Client: The target is an antitoxin from Actinomycetes: MSENTVTVREARAHLADHVDRAEEGTPTVITRNGAPVAAVVPIADFEALEEAADVLLAREAEAVLTEAGPTVTMTELLAGLFAERDGDTA

The starting minibinder is: GGEPVRIPEEVWLKLVLILVRRIRRRFGYEISAEQLKQLLEAAADYLDEVAATEGPEAVAKTPEEADEIVERAAEELKRQ

A model of the two together, with the target as the first chain:
């Protein structure tokens, strides 16, 4: 009864309603061509999913802390990542 | 600071993902790329110092302290 499944067009037309439902705890599933592709969810549920993912990442980080492989400082890692995003260094 | 402590790149990559999520939660999902970069850089300075003074295992506490690390980074940027 509480399941809400709508097309992308229906979600766009009534987005505020689905946001209101999510704030009250009821998610909406969005379909494209009959297949579920996204959902509007309570922000607390989204944050809980992210917390669970962070716990798993932390366990993986601890597990690999002593593994062989390239090592860097965190500042060195970020400098490399940001240089790649800037892309076109002369 | 002491001698820089170097740890596996994969460890830092996972910690960066955690910090990005916490920064976005704290400052909004529409935070600019430049502000996100500045906050990450401030957090990295702190975490490199933690590794140098307390050892590499100390950075494994980052998930438990992530919100505090983000607040420290934000306060550091305000002083600049």

Consultant: Every structure and binding outcome here is computed, and none is measured.

Client: Round one is R6N+I18S+R21K+R25Y. Binder I18 rests on target D54, L57 and A58, while the arginines pair with target E76, D54 and E50/E51 respectively. Does this help or hurt?

Consultant: It is predicted to hurt badly. No reliable binding arrangement emerges, plausibly because hydrophobic packing and charge pairing are stripped away together.

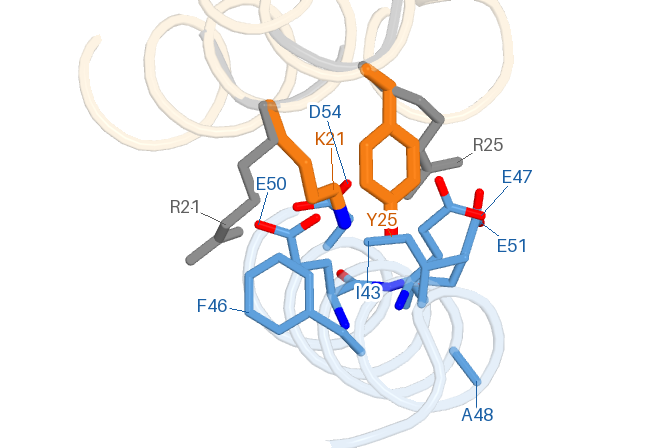
R21K+R25Y in overlay near target E47, E50, E51 and D54, with old side chains gray, new ones orange and target residues blue. Each close-up shows one of several predicted models, with close polar atoms joined by dashes; a bond that most other predictions lack is treated as absent in the text.

Client: Binder E10 sits near like-charged target E67, L19 grazes target M74, D45 hydrogen-bonds to target T75, and E57 meets target L65. Will the target be bound less tightly after E10R+L19M+D45T+E57S?

Consultant: No, about equally tightly in the prediction. R10 forms a salt bridge with target E67, but the other three positions loosen their contacts, perhaps cancelling the gain. The start remains the running best.

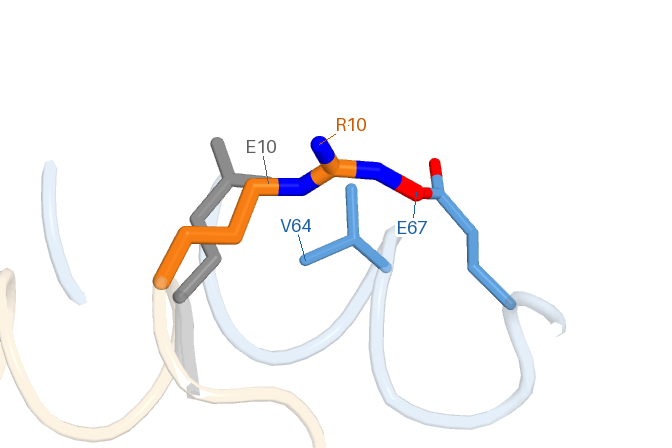
E10R beside target V64 and E67.

Client: Binder D48 hydrogen-bonds to target M74 and T75, while A60 has no stable partner. Will D48A+A60V let the binder engage more strongly?

Consultant: Yes, more strongly as modelled, and both swaps carry forward. A48 gives up those bonds, while V60 settles against target A61 and E62. Added hydrophobic packing may help, as may shedding an acid against an acidic target; neither swap is isolated.

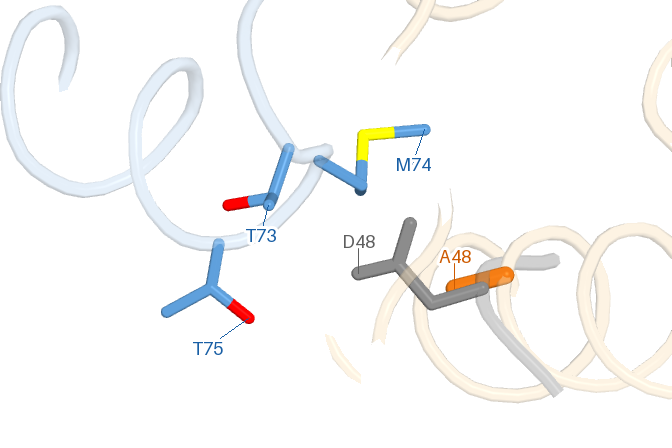
D48A beside target T73, M74 and T75.

Client: Binder E9 lies on target V72 and L77, K14 meets target L57 and A61 and pairs with E60 there, and E54 has no lasting contact. With E9K+K14L+E54Y, would binding suffer?

Consultant: Yes, predicted binding suffers. K9 keeps its packing and Y54 stays unengaged, but L14 loses target L57 and the salt bridge, the likeliest cost.

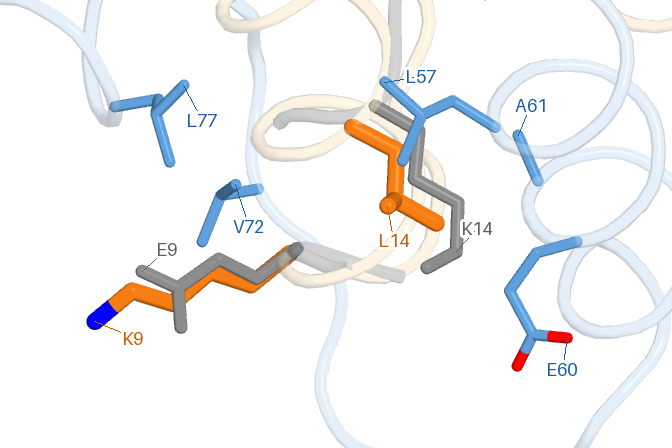
E9K+K14L among target L57, E60, A61, V72 and L77.

Client: Is L13A+K14E+R21Y+L47M an upgrade over the running best? Binder K14 and R21 pair with target E60 and D54; the leucines skim target L77 and M74.

Consultant: No, it's a steep predicted downgrade, with no trustworthy placement. Two positive partners vanish, and E14 would probably repel target E60.

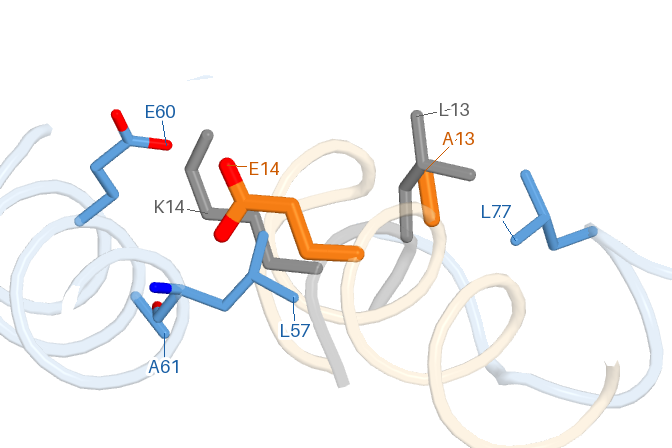
L13A+K14E near target L57, E60, A61 and L77.

Client: Binder W12 hydrogen-bonds to the backbone of target V72 and covers target T73, M74 and L77. I18 lies against target L57 and its neighbours, and K37 against target F82. Does W12V+I18R+K37V help or hurt?

Consultant: It hurts greatly in the prediction, leaving the complex uncertain. Valine lacks tryptophan's broad ring and side-chain hydrogen-bond donor, though the other swaps may share the blame.

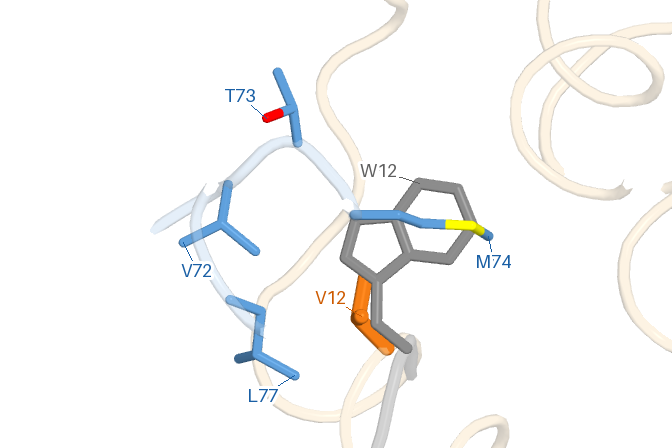
W12V beside target V72, T73, M74 and L77.

Client: Will the target be held less tightly after P4A+I18V+R25K? Binder P4 touches target T73, I18 touches target D54, L57 and A58, and R25 engages target E47 and E51.

Consultant: Yes, far less tightly by prediction, with no dependable fit. These swaps look mild, so exact shape and reach may matter beyond hydrophobicity and charge.

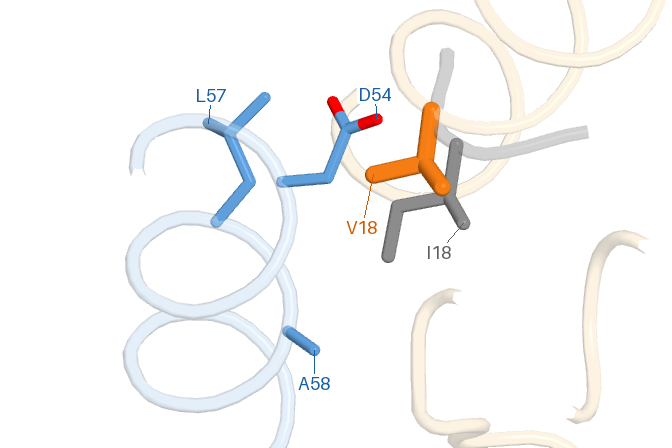
I18V beside target D54, L57 and A58.

Client: Binder P4 rests on target T73, and P8 on target V64 and T71. Will P4F+P8A strengthen engagement?

Consultant: No, it is expected to weaken. Both new residues only brush the target, and binder I7 loses target L65. The loop probably fits less snugly, despite new hydrogen bonds nearby.

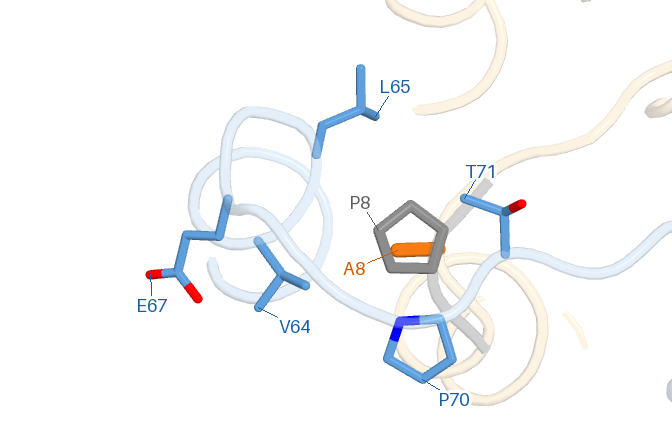
P8A near target V64, P70 and T71.

Client: Binder E9 leans on target V72 and L77, while K61 grazes target A58. If E9L+K61I were made, would binding suffer?

Consultant: Yes, severely in the prediction, with no convincing bound arrangement. The old contacts don't explain so large a loss.

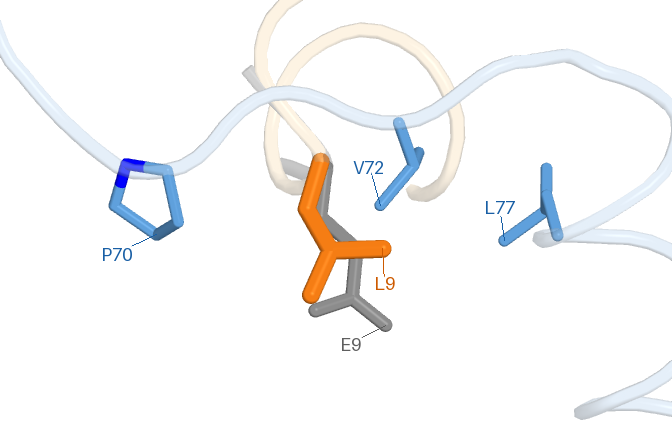
E9L beside target P70, V72 and L77.

Client: Binder R6 pairs with target E76 and bonds to the backbone of target T71, I7 meets target L65 and V72, and R22 bridges to target E51 and D54. Is R6Y+I7T+R22H an upgrade?

Consultant: No, a large predicted downgrade, with no settled placement. Removing two arginines that face acids is a plausible cause.

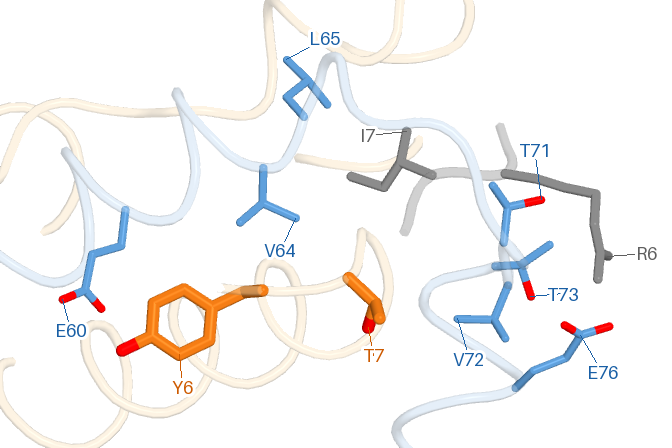
R6Y+I7T in overlay near target L65, T71, V72 and E76.

Client: Binder V11 meets target A61, V64 and L65; L17 skims target L57; R22 pairs with target E51 and D54; P63 touches target D54 and V55. Does V11A+L17R+R22K+P63D help or hurt?

Consultant: It is predicted to hurt. R17 packs against target L57, but A11 loses target L65 and K22 bridges only to target E51. D63 sits near target E51 and D54, so repulsion probably adds to the cost of those lost contacts.

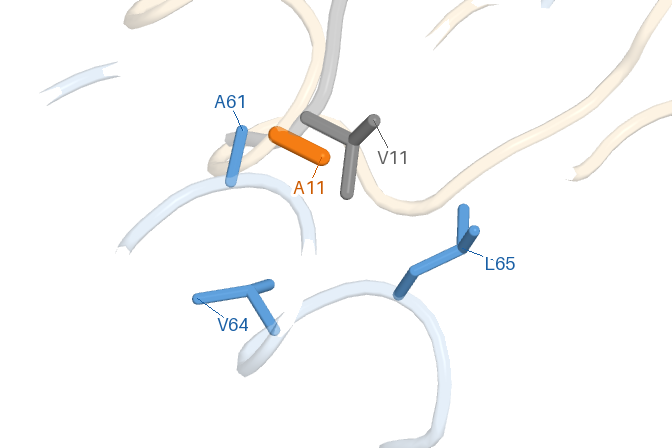
V11A beside target A61, V64 and L65.

Client: Binder E9 contacts target V72 and L77, E41 contacts target F82, and A48 and K61 graze target M74 and A58. Will binding be looser after E9D+E41F+A48L+K61L?

Consultant: Yes, much looser as computed, and the binder's position is uncertain. The contacts single out no cause, though keeping a negative charge at position 9 does not save this combination.

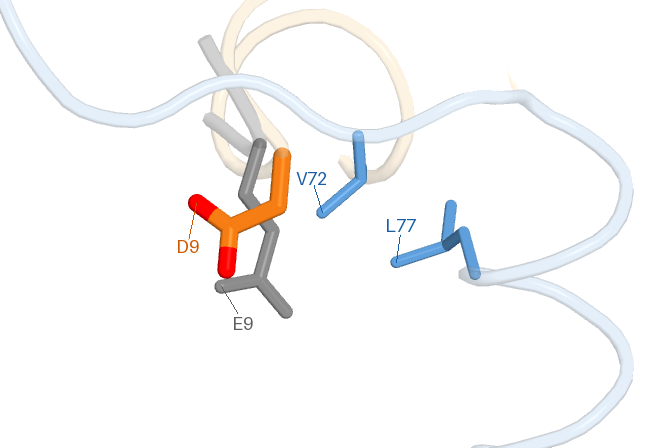
E9D beside target V72 and L77.

Client: Binder P8 touches target V64 and T71, E41 target F82, and A44 target M74. Will P8Q+E41K+A44G give a stronger hold?

Consultant: Yes, stronger by prediction, making this the running best. Q8 hydrogen-bonds to the backbone of target V64, L65 and E67. K41 and G44 make only glancing contact, while binder L40 gains target L78. Glutamine may cap the end of the target helix, though the credit cannot be separated.

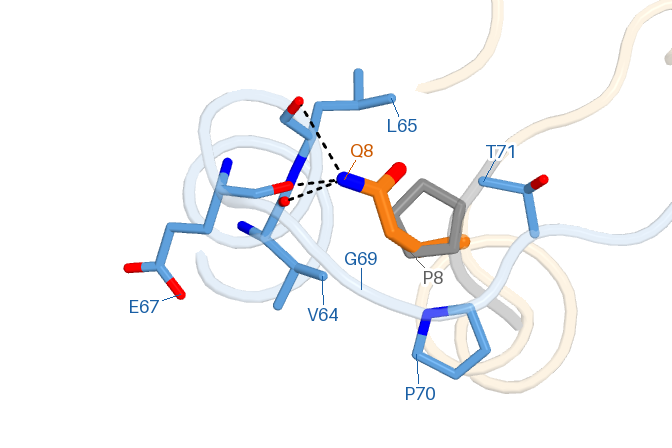
P8Q beside target V64, L65 and E67.

Client: Binder V16 meets target M74, K37 meets target F82 and pairs with target D86, and V60 meets target A61 and E62. Would binding suffer with V16D+K37L+V60L?

Consultant: Yes, modelled binding suffers greatly. L60 adds target L65, but D16 puts a charge against target M74, L37 loses the salt bridge, and binder L40 loses target F82. Those costs probably dominate.

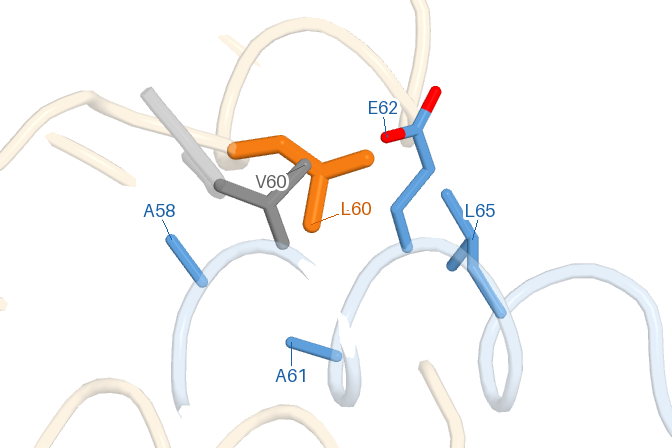
V60L near target A61, E62 and L65.

Client: Binder E9 rests on target V72 and L77, Y29 meets target F46 and hydrogen-bonds to target E50, and G44 skims target M74 and L78. Is E9F+Y29R+G44T an upgrade?

Consultant: No, it's a computed downgrade. F9 retains its packing and T44 gains some, but R29 disengages and binder R25 loses target E47, suggesting that end of the interface loosens.

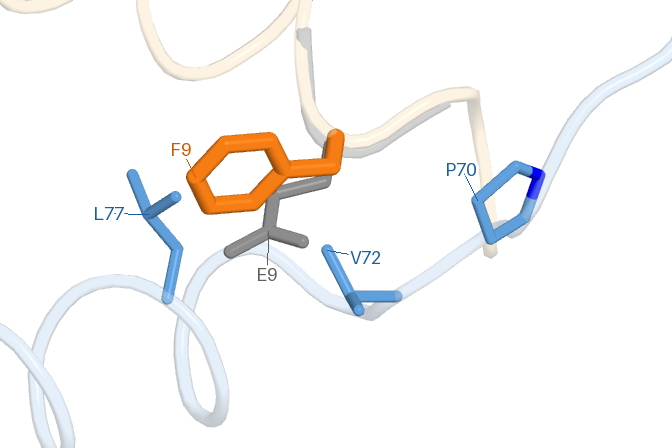
E9F beside target P70, V72 and L77.

Client: Binder R6 bonds to target T71 and E76, V16 lies on target M74, and D45 and E57 brush target T75 and L65. Does R6M+V16A+D45P+E57R help or hurt?

Consultant: It is predicted to hurt sharply. R57 pairs with target E62, but M6 keeps only packing, and A16 and P45 lose contact. Proline may also disturb the binder's second helix.

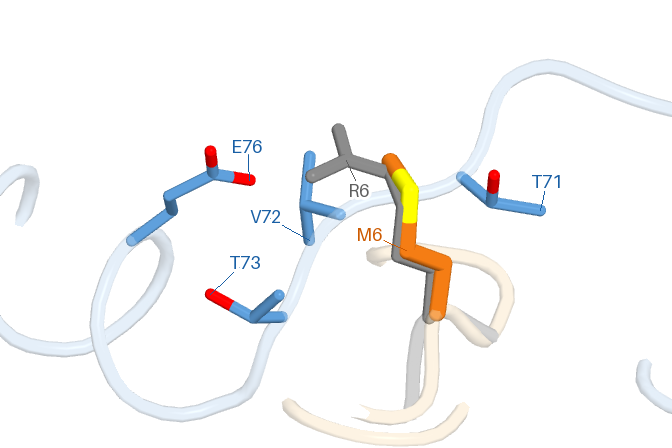
R6M beside target T71, V72 and E76.

Client: Binder E3 has no regular partner, P4 touches target T73, L17 grazes target L57, and P63 meets target D54 and V55. Will the target be bound less tightly after E3G+P4N+L17I+P63I?

Consultant: No, more tightly in the prediction, and all four carry forward. I17 presses against target L57, while G3, N4 and I63 touch lightly. Binder R6 and Y29 gain hydrogen bonds to target T71 and E47. A subtle reseating may explain the gain, with no single swap clearly responsible.

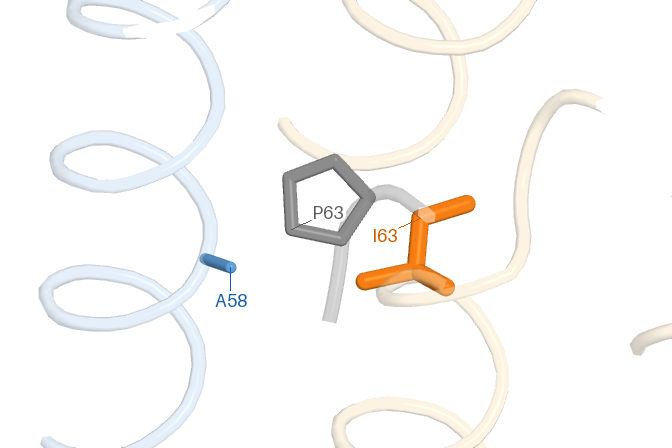
P63I in overlay beside target A58.

Client: Binder R6 bonds to target T71 and E76, I18 meets target D54, L57 and A58, and V60 meets target A61, E62 and L65. Will R6Y+I18K+V60N engage the target more strongly?

Consultant: No, far less strongly as modelled, with no credible complex. Losing a salt bridge while making two hydrophobic contacts polar is the likely reason.

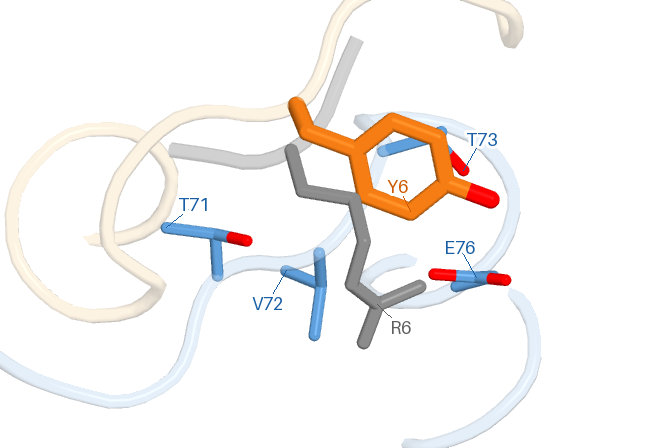
R6Y beside target T71, V72 and E76.

Client: Which design is best overall?

Consultant: The one combining D48A+A60V, P8Q+E41K+A44G and E3G+P4N+L17I+P63I. It is predicted to bind far better than the start, with a confidently modelled interface: GGGNVRIQEEVWLKLVIILVRRIRRRFGYEISAEQLKQLLKAAGDYLAEVAATEGPEAVVKTIEEADEIVERAAEELKRQ

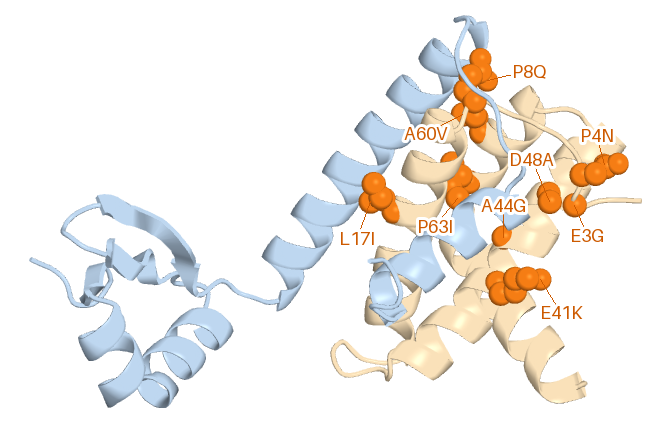
The final complex, with the target pale blue, the binder pale orange and side chains that differ from the start as orange spheres.

Client: What does this target want from a binder?

Consultant: The predictions favor positive side chains facing its acids: binder R6 at target E76, K14 at target E60, R21 and R22 at target D54, and K37 at target D86. They favor hydrophobic binder V11, I17, I18 and V60 along the target helix from D54 to L65, and W12, V16 and L40 against target V72, M74, L78 and F82. At the edges, binder Q8 offers hydrogen bonds to the target backbone, and Y29 an aromatic ring to target I43 and F46.

They disfavor combinations that remove those positive charges, put acids at binder positions 14, 16 or 63, shrink W12, or replace I18 or E9, although the contacts leave E9's role unclear. Because swaps always come in groups, each single-position preference remains an inference.